The target is a Rieske domain-containing protein from Paenibacillaceae.

Target sequence: METGRFITVGNENDFLSQLGRVVQLGDREIAVFRTSDHQWFALDNQSPHPKGGPLSEAIVSGHYIYDPLYDWKIELSTGLVQAPDQGQVRVYPIRAVDGRVEVGV

Starting minibinder sequence: MKDEEILESAARVYFEYKGGRGASFFDDIDENSEAYRLMAKLSPEEAIKEAAAKYKNSDDPYVQRLVRFLERLLQ

Backbone model:
Amino acid sequence: METGRFITVGNENDFLSQLGRVVQLGDREIAVFRTSDHQWFALDNQSPHPKGGPLSEAIVSGHYIYDPLYDWKIELSTGLVQAPDQGQVRVYPIRAVDGRVEVGV
Amino acid sequence: MKDEEILESAARVYFEYKGGRGASFFDDIDENSEAYRLMAKLSPEEAIKEAAAKYKNSDDPYVQRLVRFLERLLQ
């Protein structure tokens, strides 16, 4: 599987600060987050918890998302679930270029 | 952006407290805020319940999500 190609998933104005939004990338759902300090993060829209569930509605604060269903805290830059829990969600490269939001796959 | 920041901090602190991550409910909340005064008088659960009720009708979509988040945490 090759990486390094970017695909446009929307315009910057489609993404509100600190509110996750689901975008479709082929047959995958990706949760896109924009932080209050204007950084972009893209994660699989599937919790790494065995019971699954979407990540797009988690609370964004700083560079973390907070999932109250499982009491899990996930670091946006790495996709790593924070101690004392364990897990990781796939993180995708993301950028804003000329008003477009692009995700790397 | 006092109200939004207070609610975000309360939600984060309560989440960490409930999850057992060693966070004190009051360590990260601004001591000078009105929210701190209320939370210092109430149990963490009561403080979060009151905060959720106070901001329930906010027009800010992020605040609306924070209120729903707090309501889930209380269940």

All structures here are computed rather than measured, so every effect on binding is a prediction.

## Mutant 1: E16D/R65E/L73E

In binder helix 1, E16 forms a salt bridge with target K73. In helix 4, R65 lies against target L19, E57 and I59 and hydrogen-bonds to the S56 backbone, while L73 grazes target P68 and D71. Once these mutations are made, the binder is predicted to grip more loosely than the parent sequence, the best design so far, which is retained. No reliable pose emerges. Repulsion between the new E65 and target E57 is one plausible cause.

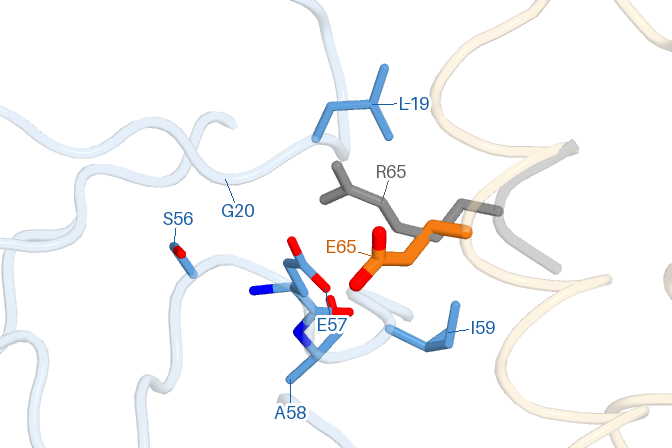
R65E overlaid on the parent pose near target L19, S56, E57 and I59, with the old side chain gray, the new one orange and target residues blue. Dashes in these pictures mark polar contacts in a single prediction; only those that persist from model to model count as bonds in the text.

## Mutant 2: E4T/S24N/L38A

Binder E4 (helix 1), S24 (the following loop) and L38 (helix 2) have no stable contact with the target. Mutating them yields a tighter predicted binder, which becomes the parent sequence. The pose shifts: N24 hydrogen-bonds through its backbone to target K73 and also bonds to the A83 backbone, T4 brushes target Q18, and A38 remains unengaged. Binder F25 settles against target Y66, D71 and W72, while E8 and F15 lose contacts. The gain probably reflects closer engagement of the loop, although no mutation is isolated.

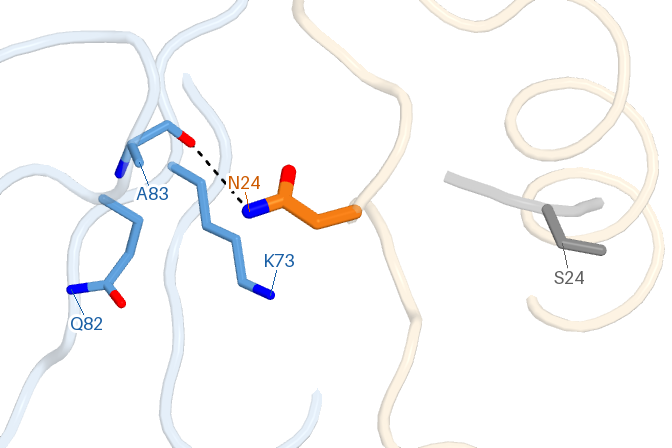
S24N near target K73, Q82 and A83, with the old binder overlaid on the new pose.

## Mutant 3: D27P/L66F

Binder loop residue D27 pairs with target K73, and L66 in helix 4 lightly touches target I59. This mutant is expected to come out level with the parent sequence, which stays. P27 only skims target Y66 and K73, whereas F66 packs against I59. Either the salt bridge contributes little or the added packing offsets its loss.

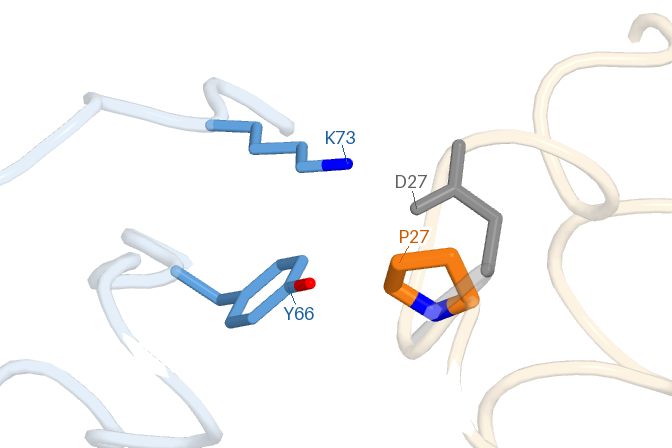
D27P beside target Y66 and K73.

## Mutant 4: N24E/F26Y/D28E

All of these lie in the binder loop. N24 bonds to target K73 and A83; F26 rests on target S61 and Y66, with a backbone hydrogen bond to the latter; D28 grazes target S61, G62 and Y64. The predicted effect is destabilizing for binding, and the mutations are discarded. The complex cannot be modelled with confidence. Glutamate lacks asparagine's side-chain donor, and the added hydroxyl at 26 may crowd a close fit.

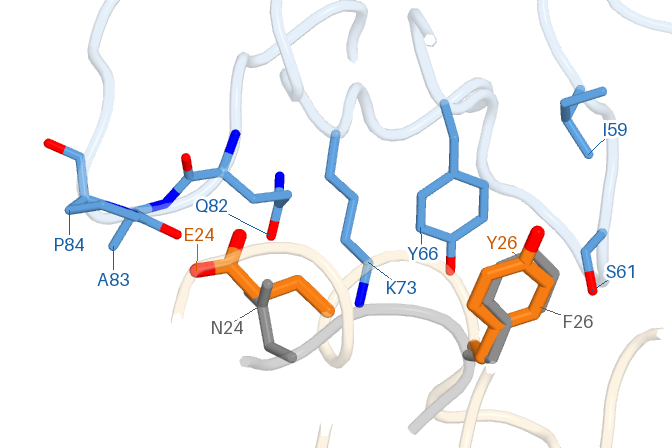
F26Y and N24E overlaid on the parent pose near target S61, Y66, K73 and A83.

## Mutant 5: E8V/F26L/R65Y

Binder E8, in helix 1, hydrogen-bonds to target S61, F26 covers target S61 and Y66, and R65 bonds to the target backbone at S56 and E57. With these mutations, the modelled grip is far looser than that of the parent sequence, which is kept. No dependable pose is found. Valine cannot replace the carboxylate's hydrogen bond, leucine lacks a flat ring, and tyrosine lacks arginine's multiple donors, so any of them could contribute.

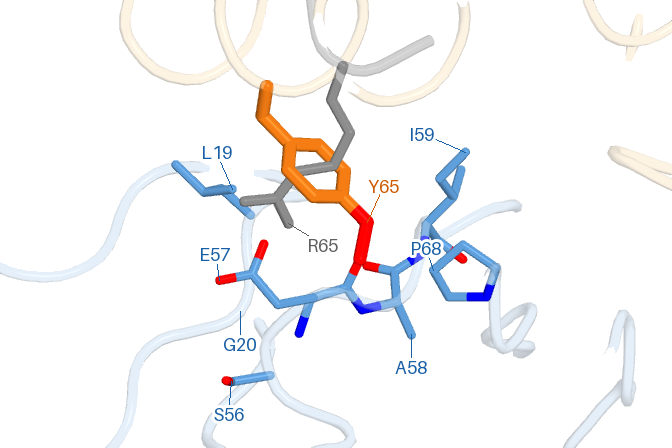
R65Y near target L19, S56, E57 and I59.

## Mutant 6: R21M/D27E/R72Y

In the binder loop, R21 and D27 form salt bridges with target D85 and K73, respectively; R72 in helix 4 just reaches target P68. Applied together, the mutations yield a looser predicted binder and are not retained. The pose is uncertain. Since mutant 3 tolerates losing the charge at 27, a neutral methionine facing target D85 is a likelier liability than E27, though Y72 may also matter.

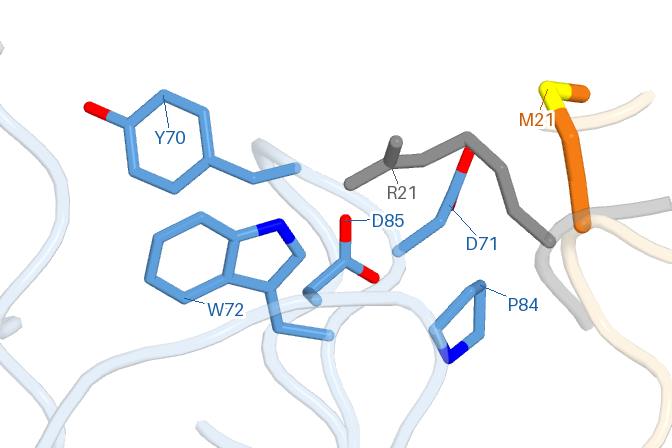
R21M near target D71, P84 and D85.

## Mutant 7: F25E/Y62N

Binder loop residue F25 lies across target Y66, D71, W72 and K73. Y62, in helix 4, contacts target Q18, L19 and V60 and hydrogen-bonds to the V60 backbone. If tested, this mutant is expected to fall far behind the parent sequence, which stands. It has no trustworthy pose. E25 plausibly costs aromatic packing while placing a negative charge beside target D71, but its effect cannot be separated from that of N62.

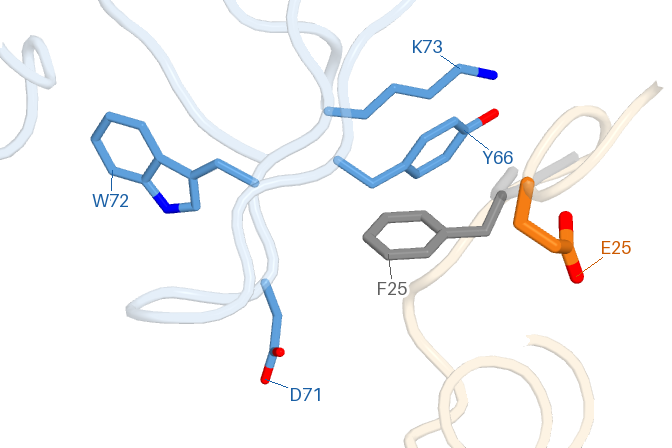
F25E near target Y66, D71, W72 and K73.

## Mutant 8: R21A/F26M

In the binder loop, R21 pairs with target D85 and F26 contacts target S61 and Y66. The computed verdict is destabilizing for binding, so the parent sequence is unchanged. A21 only skirts the region around target D85, and M26 keeps S61 but loses Y66. Binder P61 gains target L16, yet E8 and N24 lose their hydrogen bonds. The charge at 21 and the ring at 26 may together hold the loop in register.

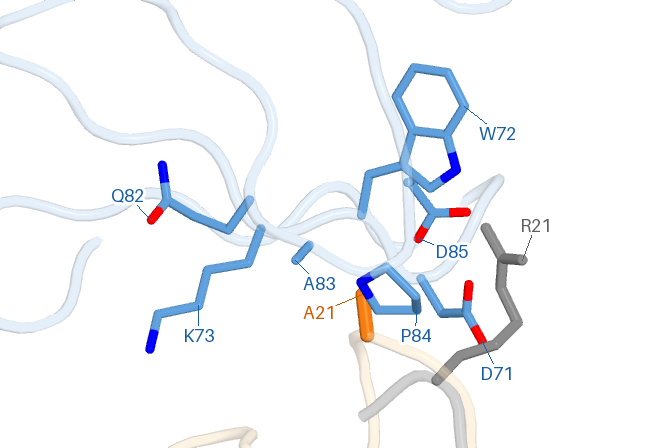
R21A near target D71, K73, A83, P84 and D85.

## Mutant 9: D28H/Y62A

Binder loop residue D28 sits at the fringe of target S61, G62 and Y64, while Y62 in helix 4 contacts target Q18, L19 and V60. Once both are mutated, the binder is predicted to grip far more tightly, and it becomes the parent sequence. H28 packs against target S61 and G62 and hydrogen-bonds to the side chain and backbone of S61. A62 still touches target Q18 and L19, though not V60. In helix 1, binder T4 now bonds to target Q18 and K2 reaches target S36, while loop residue F25 loses target W72. Histidine apparently supplies a new anchor, and alanine may let the helices seat more closely.

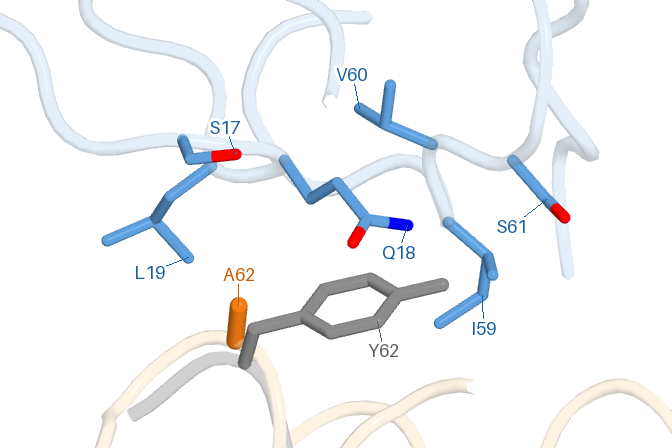
Y62A near target Q18, L19 and V60.

## Mutant 10: T4E/H28D/R65K

Binder T4 bonds to target Q18, H28 to target S61, and R65 to the target backbone from S56 to A58. These mutations yield a far looser predicted binder and are dropped. E4 merely brushes target Q18, and D28 exchanges target S61 and G62 for Y64. K65 retains its packing and the S56 bond, and forms a salt bridge with target E57, but loses the other backbone bonds. Binder K2 leaves target S36. Since A62 is still present, alanine there seems insufficient without the surrounding hydrogen bonds.

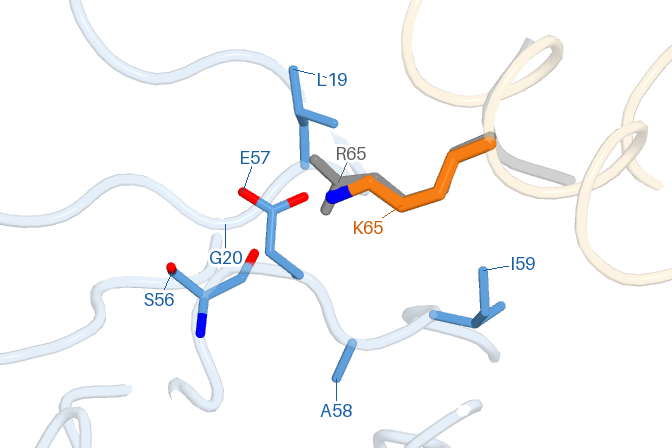
R65K near target L19, S56, E57, A58 and I59.

## Mutant 11: F26H/I29R/F69A

In the binder loop, F26 contacts target S61 and Y66, and I29 has no persistent partner. F69, in helix 4, covers target I59 and P68. The mutant should come out far behind in predicted binding, leaving the parent sequence in place. No pose is credible. Alanine probably leaves a hydrophobic patch uncovered, while histidine is a smaller, more polar ring than phenylalanine.

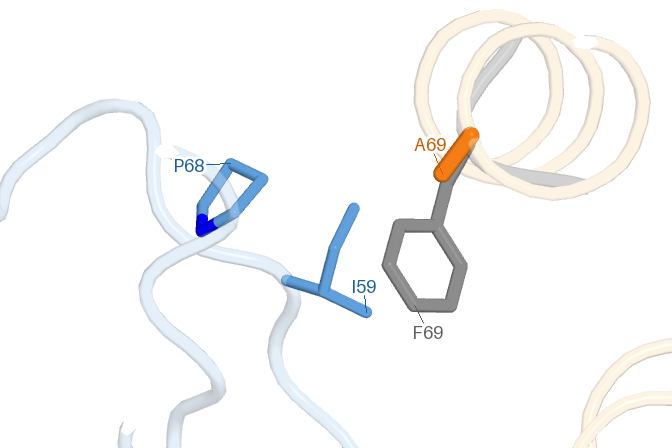
F69A overlaid on the parent pose near target I59 and P68.

## Mutant 12: Y17K/M39F/A62Y

Binder Y17 (helix 1) and M39 (helix 2) make no lasting target contact, while A62 touches target Q18 and L19. The mutations are predicted to be strongly destabilizing for binding and are set aside. K17 and F39 remain unengaged. Y62 packs against target Q18 and I59 and regains the V60 backbone bond, but binder K2 and T4 lose their hydrogen bonds. The larger side chain may displace helix 1, although the other mutations could disturb the binder's fold.

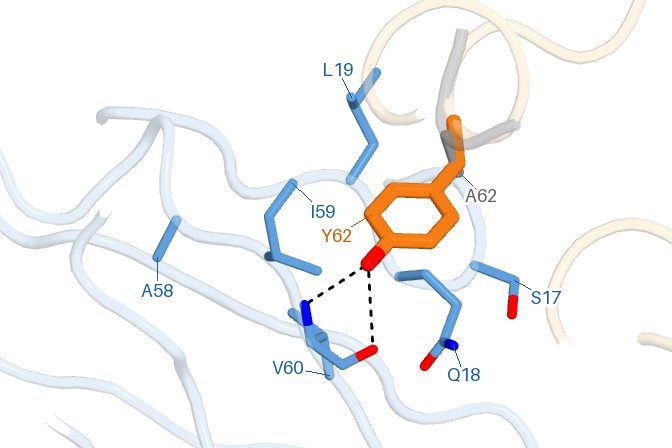
A62Y near target Q18, L19, I59 and V60.

## Mutant 13: F26V/P61M

Binder loop residue F26 lies on target S61 and Y66, and P61 in helix 4 nestles against target L16 and L19. After mutation, the expected grip is far looser, so the parent sequence remains. The binder cannot be placed reliably. Valine again removes the phenyl ring at 26, and a flexible methionine may fit the leucines less snugly than proline.

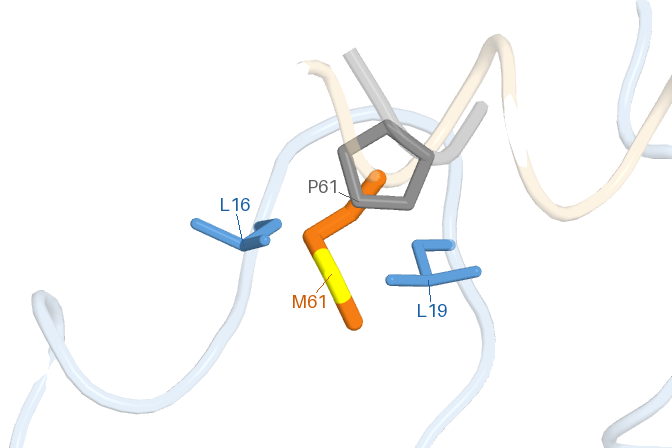
P61M beside target L16 and L19.

## Mutant 14: N24Y/A62V/R72W

Binder N24 bonds to target K73 and A83, A62 touches target Q18 and L19, and R72 now pairs with target D71. Replacing them yields a far looser predicted binder, which is not carried forward. Y24 only grazes target K73, V62 retains only target Q18, and W72 trades the salt bridge for packing on target P68. Binder K2 and T4 again lose their bonds. Added bulk appears to be poor compensation for these polar interactions.

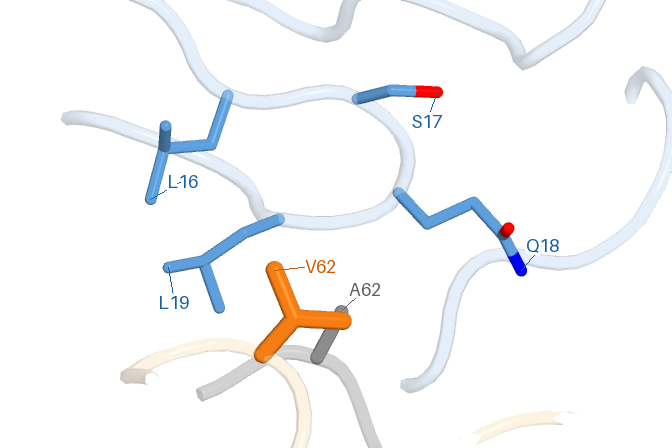
A62V near target L16, Q18 and L19.

## Mutant 15: D3E/A23D/K49R

Binder D3 (helix 1), A23 (loop) and K49 (helix 3) all lack consistent target contacts. This mutant is expected to come out ahead, and it becomes the parent sequence. None of the new residues engages the target steadily either; binder K2 loses target S36, and R65 loses its bond to the target A58 backbone. The contacts do not explain the gain.

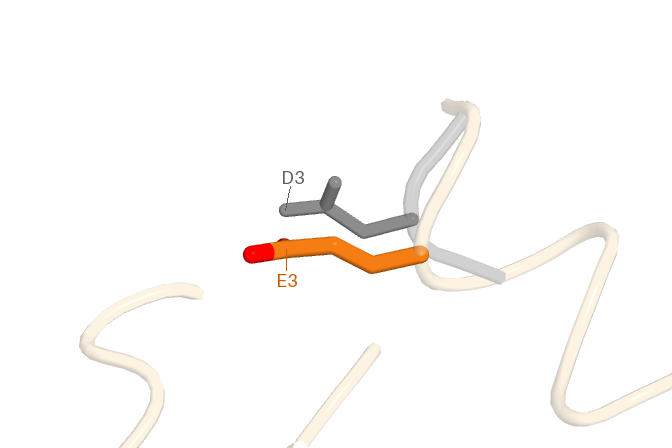
D3E, with no target residue close enough to be drawn.

## Mutant 16: D27E/F69L

Binder loop residue D27 pairs with target K73, and F69 in helix 4 covers target I59 and P68. The predicted effect is strongly destabilizing for binding, and the parent sequence is kept. No convincing pose results. Leucine may be too small to span the patch, although E27, also present in mutant 6, could share responsibility.

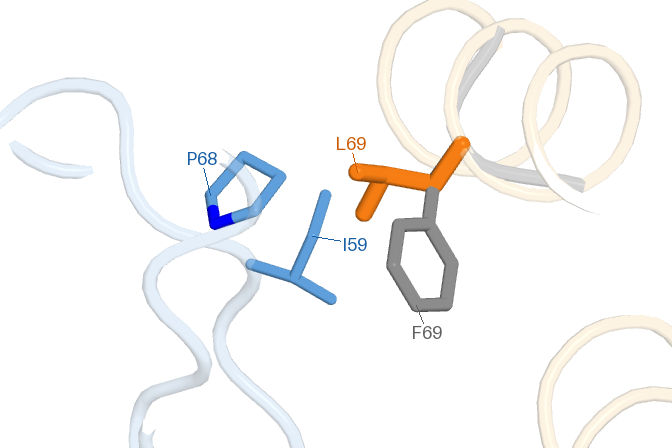
F69L overlaid on the parent pose near target I59 and P68.

## Mutant 17: N24E/A62Y

Binder N24 bonds to target K73 and A83 from the loop, and A62 touches target Q18 from helix 4. With both mutated, the binder is predicted to grip far more loosely, and neither change is adopted. The pose is unresolved. The result fits the earlier suggestions that position 24 benefits from an amide and position 62 from a small side chain.

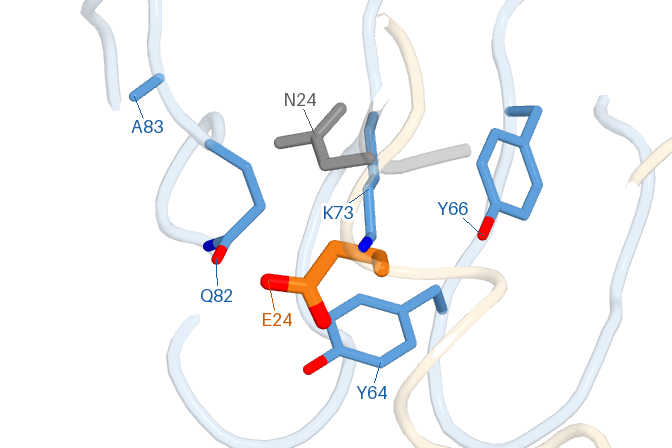
N24E overlaid on the parent pose near target K73, Q82 and A83.

## What the predictions favor

The best design is mutant 15, which accumulates E4T/S24N/L38A, D28H/Y62A and D3E/A23D/K49R. Its interface is modelled with confidence, and its predicted binding is far better than that of the starting design.

Final sequence: MKETEILESAARVYFEYKGGRGDNFFDHIDENSEAYRAMAKLSPEEAIREAAAKYKNSDDPAVQRLVRFLERLLQ

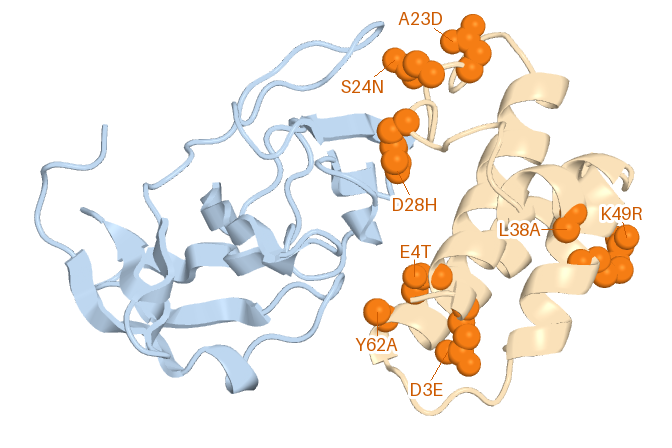
The final complex, with the target pale blue, the binder pale orange and side chains that differ from the start as orange spheres.

Because mutations always come in groups, each positional preference is an inference. In the binder loop, the predictions favor R21 opposite target D85, N24 against target K73 and A83, phenylalanines at 25 and 26 around target Y66, and H28 against target S61 and G62. In helix 1, they favor the hydrogen-bonding T4 and E8 at target Q18 and S61. In helix 4, they favor compact P61 against target L16 and L19, small A62 beside target Q18, R65 bonding to the target backbone near E57, and F69 over target I59 and P68. Positions 27 and 66 show some latitude, accepting proline and phenylalanine together.

The predictions argue against replacing F25, F26 or F69, removing the positive charge at 21 or 65, placing glutamate or tyrosine at 24, returning an acid to 28, or enlarging A62.